# Reading a nanobody interface on a winged helix protein

The target is an ArnR1-like winged helix-turn-helix domain-containing protein from Nitrososphaerota, possibly just one domain of it: MKYRSRADICTEILKIADRGTSKTKIMYGAYLSFTQLREYLKLLLDNGMLSFDEKTMQYRTTETGHNFIKMYERIDQMFDRKQQTGSEKG

The starting binder is a 118-residue nanobody: EVQLVESGGGLVQPGGSLRLSCAASGFSVAFALLSWVRQAPGKGLEWIGRIYFDQPPKYNPSLQSLVTISRDNSKNTLYLQMNSLRAEDTATYYCARYDFVDFYMDYWGQGTTVTVSS

The two are predicted to dock like this:
């Protein structure tokens, strides 16, 4: 699918920022417009999923952000498992 | 509807102590960079210090022995403890939130006034 939900975009950003990253790498890596970059960075910072690391001048995924990724991947795996139905009885 | 509301100002004697509060709404103090700034009558803004996330507070070196910044995440409130107050500490005290996207203070409270006078 080419469509990305807000949760998809948040997860992509959080994965890119795992070890710290710049605005430019987030924008490129998550295929964001400048307006989307500003919107998503503010959203993730305000909810504590990203922090700004002053020593490196980079955005870094927090513990809360890593938990979000894990929760999202579990949900996604549940859907993929159901869609793949190779283990389904019937 | 981000809001910051300072309180706790008033008249205090030289040598006294005072704790200011900044009640925040529309965001969590736990994750934001929050600063205390003051403006003495007829003067420019003077940065006091800040608190951010899991980092220890940072202070203006000229004030660090006189002030302590803390917060209570359960009350979503920022505090400024001031000790050994002097007449030159008379000012309006503001709390402000820093924007790590565009690197400026994007929200300010209306301020609370502290007057140090005998």
């Amino acid at each position: 699918m080419k469509y990305r939900s807000r949760a998809d975009i948040c997860t992509e950003i959080l994965k890119i920022a795992d070890r710290g990253t710049s605005k430019t790498k987030i924008m490129y890596g998550a295929y964001l417009s400048f307006t989307q970059l500003r919107e998503y960075l503010k959203l993730l910072l305000d909810n504590g999923m990203l922090s700004f690391d002053e020593k490196t001048m980079q955005y870094r995924t927090t513990e809360t952000g890593h938990n979000f990724i894990k929760m999202y991947e579990r949900i996604d795996q549940m859907f993929d498992r159901k869609q793949q139905t190779g283990s389904e009885k019937g | 509807e981000v809001q910051l509301v300072e309180s706790g100002g008033g008249l205090v004697q030289p040598g006294g102590s005072l704790r200011l509060s900044c009640a925040a709404s529309g965001f969590s103090v736990a994750f934001a960079l929050l600063s205390w700034v003051r403006q003495a009558p007829g003067k420019g803004l003077e940065w006091i210090g800040r608190i951010y996330f899991d980092q220890p507070p940072k202070y203006n070196p000229s004030l660090q022995s006189l002030v302590t910044i803390s917060r209570d995440n359960s009350k979503n409130t920022l505090y400024l403890q001031m000790n050994s107050l002097r007449a030159e500490d008379t000012a309006t005290y503001y709390c402000a939130r820093y924007d790590f996207v565009d690197f400026y203070m994007d929200y300010w409270g209306q301020g609370t006034t502290v007057t140090v006078s005998s």

The site takes in the target's helical residues Lys23, Arg38, Leu41, Lys42, Leu45, Asp46 and Asn47, its strand residues Ser51, Phe52, Met57 and Tyr59, and its loop residues Gly48, Glu54 and Thr62. Numbering runs sequentially along each chain and follows no antibody scheme.

Every structure here, and every effect on binding, is a computational judgment rather than a measurement. Each candidate makes one edit to the best design so far, in one of its binding loops, CDR1, CDR2 or CDR3.

## CDR2 and CDR1 along the target's strand and loops

Q: The binder's Arg50, in CDR2, forms a salt bridge with target Glu54. Would an Arg50 to Ser candidate outcompete the starting design?

A: No, it is predicted to lose by a wide margin. No reliable bound arrangement emerges. Serine is short and uncharged, so losing the salt bridge is the likely cause.

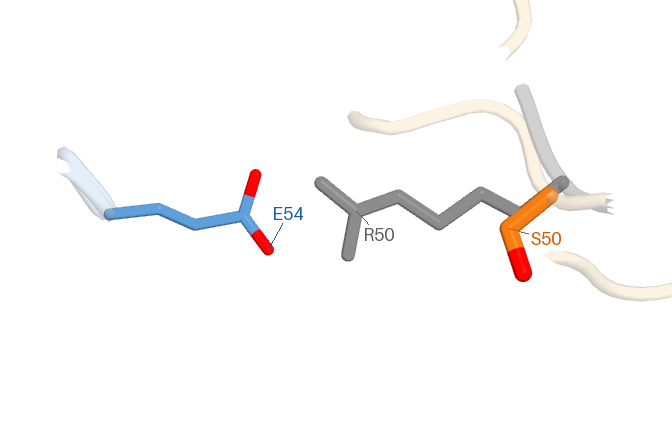
Arg50 to Ser is overlaid on the earlier pose beside target Glu54, with the old side chain gray, the new one orange and target residues blue. The close-ups each come from a single predicted structure, whose polar contacts are dashed; only those that persist from model to model count as bonds in the text.

Q: Also in CDR2, Tyr52 rests against target Ser51 and hydrogen-bonds to the backbone of target Phe52. What is the verdict on Tyr52 to Pro?

A: Severely detrimental, by prediction. The binder cannot be placed with confidence. Proline cannot supply that hydrogen bond, and its ring may also distort the loop.

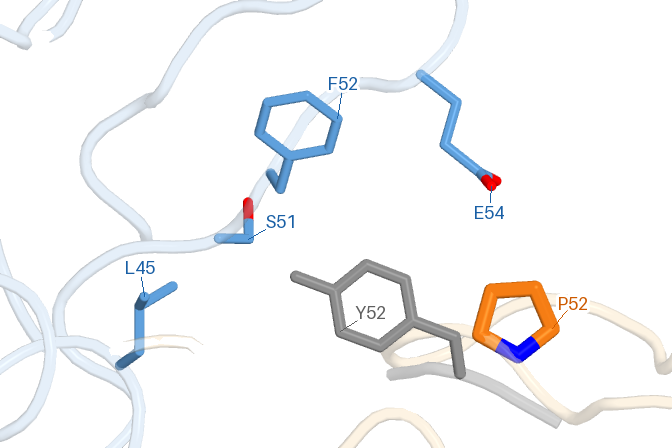
Tyr52 to Pro is overlaid on the earlier pose near target Ser51, Phe52 and Glu54.

Q: Phe31, in CDR1, lies against target Asn47 and Gly48. Does Phe31 to Thr gain or lose affinity?

A: It loses a great deal of predicted affinity, and its position on the target becomes uncertain. Glycine leaves backbone exposed for a flat ring to cover, which small, branched threonine probably cannot do.

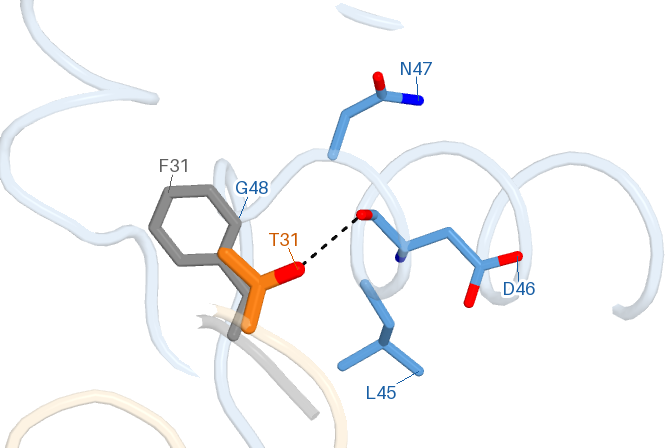
Phe31 to Thr is shown with target Leu45, Asp46, Asn47 and Gly48.

## CDR3 and the helical face

Q: The binder's Val101 nestles among target Arg38, Leu41 and Lys42, while its backbone hydrogen-bonds to target Lys23. Is Val101 to Tyr a gain-of-affinity edit?

A: No, computed affinity drops sharply. There is no dependable pose to inspect, but a long aromatic side chain may fit poorly where compact valine sits.

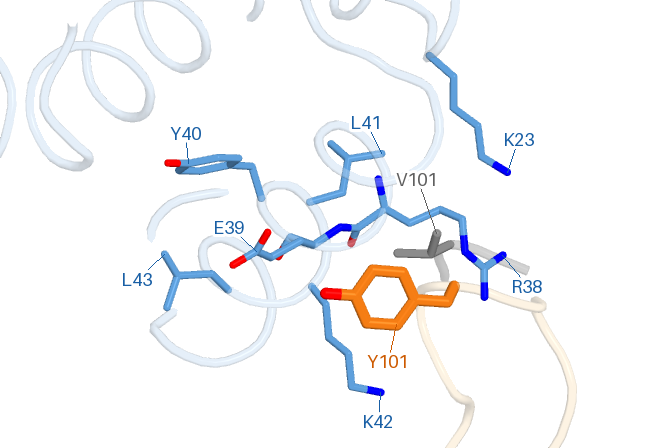
Val101 to Tyr is overlaid on the earlier pose among target Lys23, Arg38, Leu41 and Lys42.

Q: Met105, further along CDR3, has no lasting contact with the target. We need a binder at least as good as the best design so far. Does Met105 to Phe clear that bar?

A: Yes, it is predicted to surpass it, and it becomes the best design so far. Phe105 has no lasting target contact either, so contacts do not explain the gain. Perhaps the ring steadies the loop from within.

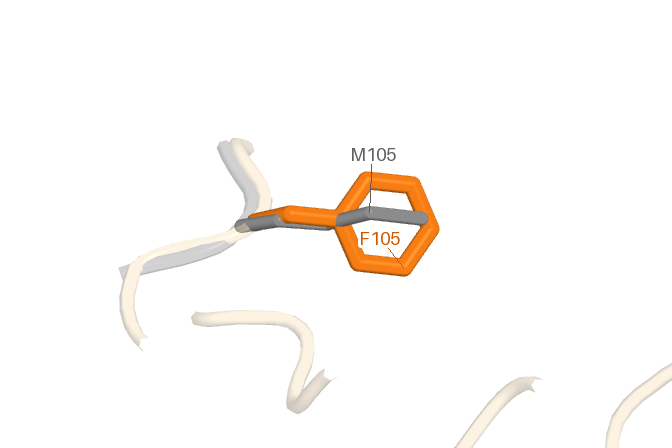
Met105 to Phe is shown with no target residue near enough to draw.

Q: With Phe105 carried forward, binder Val101 still meets target Lys23, Arg38, Leu41 and Lys42. Would Val101 to Asp outcompete the best design so far?

A: No, we would expect it to lose heavily. No convincing complex forms. Despite the positive charges nearby, valine probably touches leucine and the hydrocarbon stems of arginine and lysine, a costly place to bury a carboxylate.

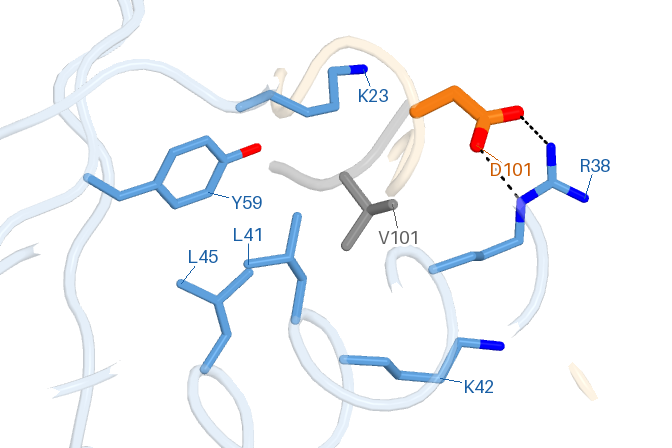
Val101 to Asp is shown with target Lys23, Arg38, Leu41 and Lys42.

## The target's stretch from Asp46 to Phe52

Q: Binder Tyr52 hydrogen-bonds to the backbone of target Phe52. What is the verdict on Tyr52 to Thr?

A: Strongly detrimental in the prediction, with no trustworthy pose. Threonine has a hydroxyl but lacks tyrosine's reach and ring. Since proline also fares badly, those features seem to matter.

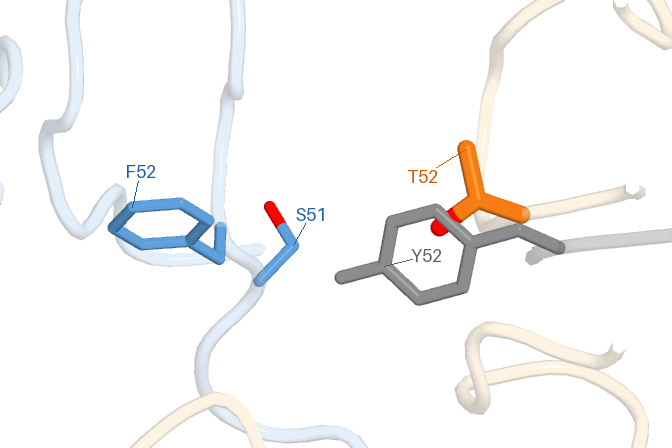
Tyr52 to Thr is shown beside target Ser51 and Phe52.

Q: Arg97, in CDR3, makes a salt bridge with target Asp46. Does Arg97 to Lys gain or lose affinity?

A: Neither; modelled affinity is about the same, and arginine stays. Lysine keeps the bridge, and binder Phe103 picks up contact with target Met57. Either positive side chain appears to serve.

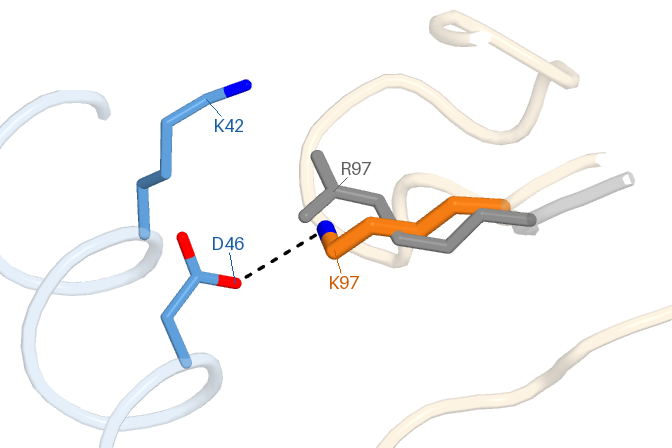
Arg97 to Lys is shown with target Lys42 and Asp46.

Q: Binder Phe31 covers target Asn47 and Gly48. Is Phe31 to Asn a gain-of-affinity edit?

A: No, it reduces predicted affinity. Asn31 touches Gly48 and hydrogen-bonds to its backbone, and binder Phe103 again reaches target Met57, but the Asn47 contact is gone. The new bond apparently does not repay the loss of the ring.

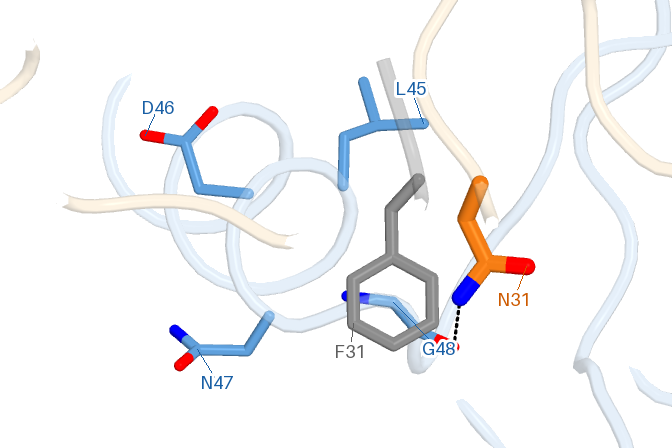
Phe31 to Asn is shown near target Asp46, Asn47 and Gly48.

## The nonpolar contacts

Q: Phe100, in CDR3, leans on target Phe52 and Glu54, and its backbone hydrogen-bonds to target Tyr59. Does Phe100 to Leu at least match the best design so far?

A: Yes, and it is predicted to surpass it by far, so Leu100 is carried forward with Phe105. Leucine keeps the Phe52 contact and the backbone bond but leaves Glu54, while binder Phe103 gains target Met57. That Met57 contact also appears in candidates that do not improve, so a better fit of the smaller side chain is the likelier explanation.

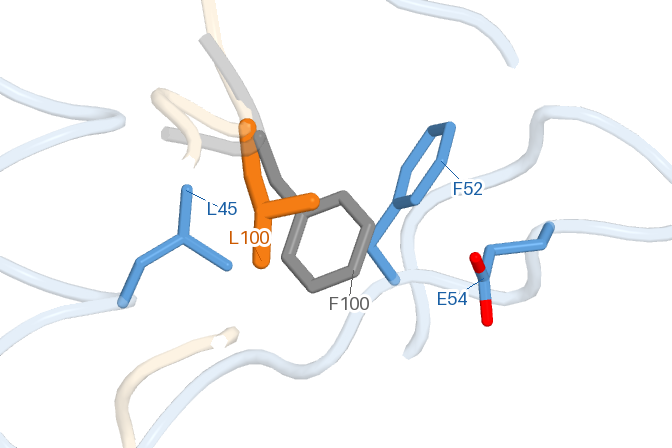
Phe100 to Leu is shown with target Leu45, Phe52 and Glu54.

Q: Next door, binder Val101 retains its backbone bond to target Lys23 and its seat against Arg38, Leu41 and Lys42. Would Val101 to Trp outcompete the best design so far?

A: No, it is expected to lose badly. Tryptophan keeps the backbone bond and touches target Lys23, Phe34, Leu37, Arg38 and Leu41, though no longer Lys42. Binder Lys58 gains a salt bridge with target Glu54, and binder Leu100 reaches target Leu45. These added contacts do not explain the loss; as with tyrosine, bulk may strain the fit.

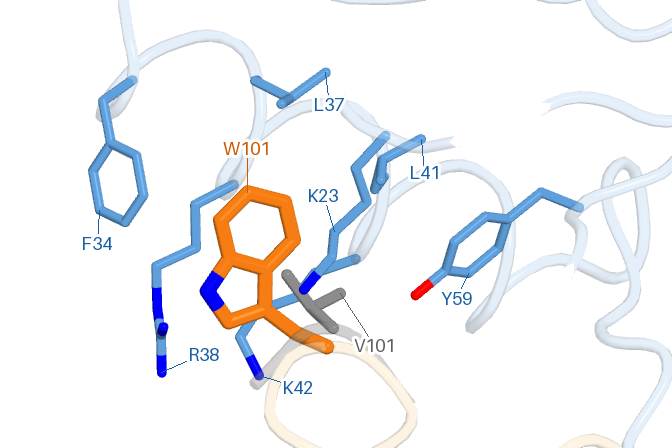
Val101 to Trp is shown among target Lys23, Phe34, Leu37, Arg38, Leu41 and Lys42.

Q: Phe53, in CDR2, sits against target Ser51 and Thr62. What is the verdict on Phe53 to Ile?

A: Neutral, as computed, so phenylalanine stays. Isoleucine only grazes Ser51, which suggests that the ring's contacts here contribute little.

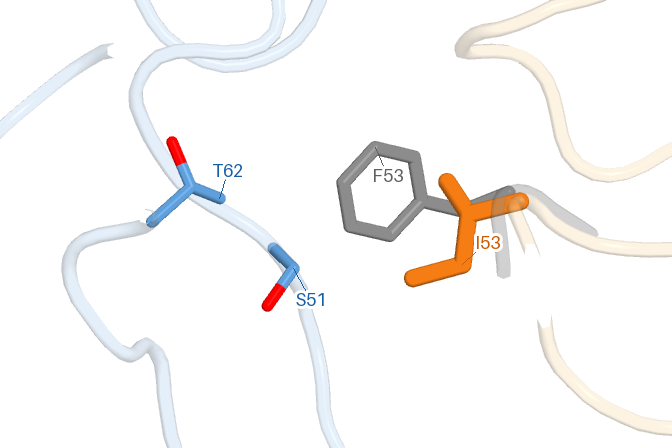
Phe53 to Ile is shown with target Ser51 and Thr62.

Q: Binder Phe31 now spans target Asp46, Asn47 and Gly48. Does Phe31 to Tyr gain or lose affinity?

A: Neither; predicted affinity is roughly conserved, and the edit is not kept. Tyrosine covers the same residues. Set beside threonine and asparagine, this points to the aromatic ring as the useful feature.

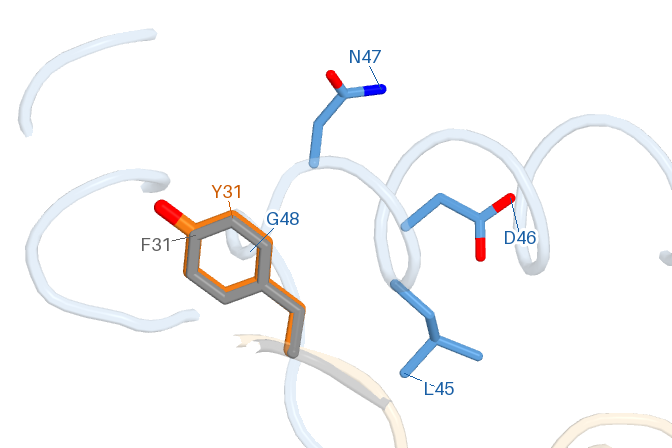
Phe31 to Tyr is shown beside target Asp46, Asn47 and Gly48.

Q: Binder Leu100 touches target Phe52 and bonds through its backbone to target Tyr59. Is Leu100 to Val a gain-of-affinity edit?

A: No, modelled affinity is essentially unchanged, and leucine remains. Valine keeps both interactions and adds contact with target Leu45. The position seems to suit aliphatic side chains smaller than phenylalanine.

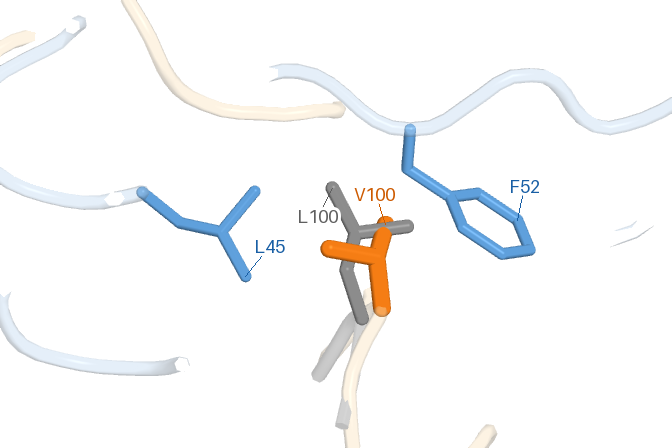
Leu100 to Val is shown with target Leu45 and Phe52.

## The salt bridges to target Glu54 and Arg38

Q: Binder Arg50 pairs with target Glu54. If the best design so far sets the bar, does Arg50 to Lys clear it?

A: Yes, it is predicted to match it, though it does not replace it. Lysine preserves the salt bridge, so a positive charge on a long side chain looks sufficient.

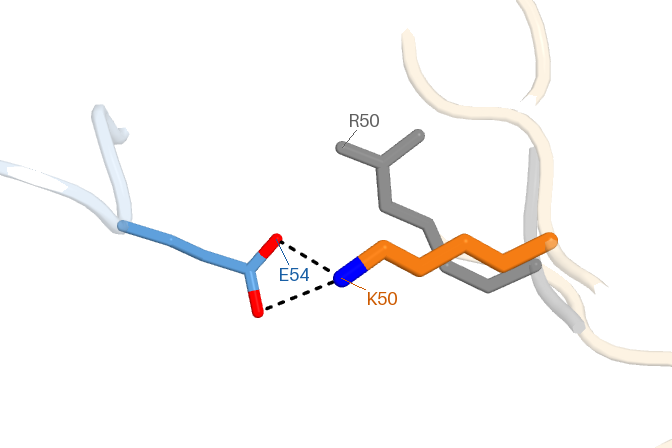
Arg50 to Lys is shown beside target Glu54.

Q: Asp102, in CDR3, forms a salt bridge with target Arg38. Would Asp102 to Leu outcompete the best design so far?

A: No, the prediction is that it would lose. Leucine rests against Arg38 without pairing with its charge. Binder Leu100 gains target Leu45, while binder Val101 loses target Lys42. Nonpolar contact is probably a poor exchange for the bridge.

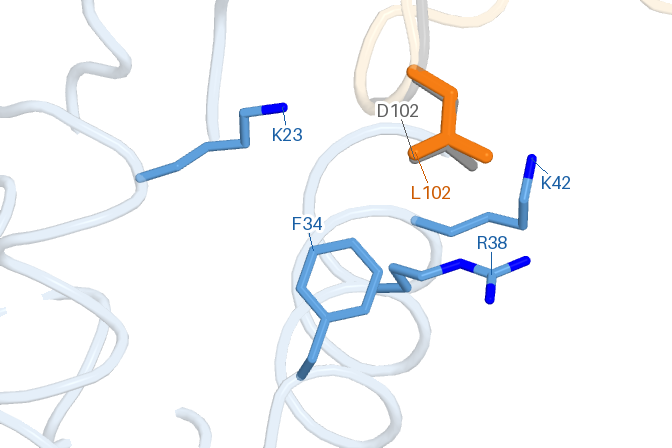
Asp102 to Leu is shown with target Lys23, Phe34, Arg38 and Lys42.

Q: Return to binder Arg50 and its bridge to target Glu54. What is the verdict on Arg50 to Phe?

A: Highly detrimental to predicted binding, leaving the pose unresolved. Small serine and large phenylalanine both fare badly while lysine holds level, so charge is the likely requirement.

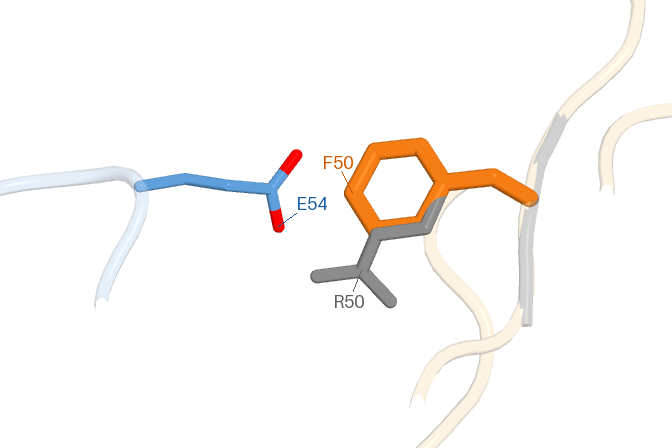
Arg50 to Phe is overlaid on the earlier pose beside target Glu54.

Q: Binder Asp102 offers its negative charge to target Arg38. Does Asp102 to Ile gain or lose affinity?

A: It loses computed affinity. Like leucine, isoleucine touches Arg38 but cannot form the salt bridge, which again suggests that the charge matters.

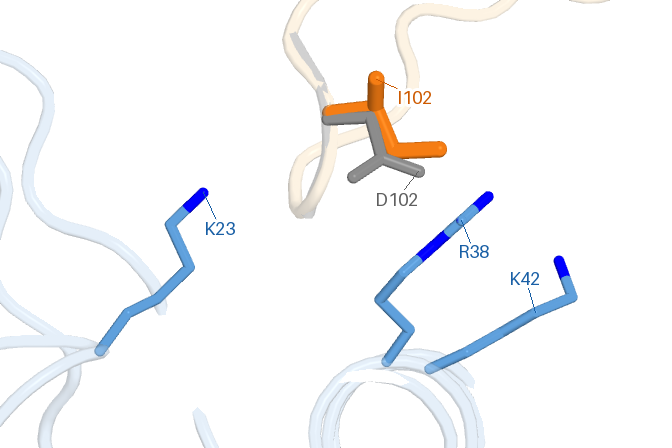
Asp102 to Ile is shown with target Lys23, Arg38 and Lys42.

## The whole interface

The best design overall combines Met105 to Phe with Phe100 to Leu. It ranks far above the start in predicted binding, and its interface is modelled with confidence.

Its sequence is: EVQLVESGGGLVQPGGSLRLSCAASGFSVAFALLSWVRQAPGKGLEWIGRIYFDQPPKYNPSLQSLVTISRDNSKNTLYLQMNSLRAEDTATYYCARYDLVDFYFDYWGQGTTVTVSS

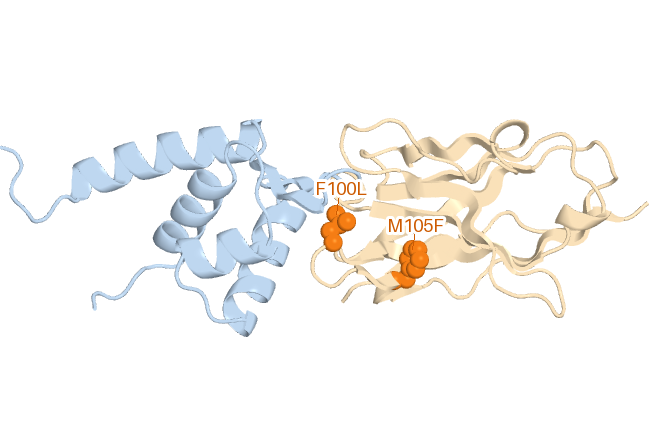
The final complex shows the target in pale blue and the binder in pale orange, with the Leu100 and Phe105 side chains as orange spheres.

What does this target want from a binder? The predictions favor complementary charges: arginine or lysine at binder position 50 for target Glu54, and aspartate at 102 for target Arg38. Either positive residue serves at binder position 97. Binder Asp99 also pairs with target Lys42 in the final complex, though no edit tests it.

They favor aromatic rings at binder position 31, over target Asn47 and Gly48, and at binder position 52, where tyrosine reaches the backbone of target Phe52. Position 53 accepts isoleucine as readily as phenylalanine.

In CDR3, they favor modest aliphatic side chains: leucine or valine at 100 and valine at 101, with backbone bonds to target Tyr59 and Lys23 respectively. Binder Phe103, also untested, lies on target Phe52 and Met57, and phenylalanine is preferred to methionine at 105 without any steady target contact.

The predictions argue against removing the charge at binder position 50 or 102, trading the ring at 31 or 52 for a small residue, and putting a large aromatic or an acid at 101, even when the replacement touches more of the target.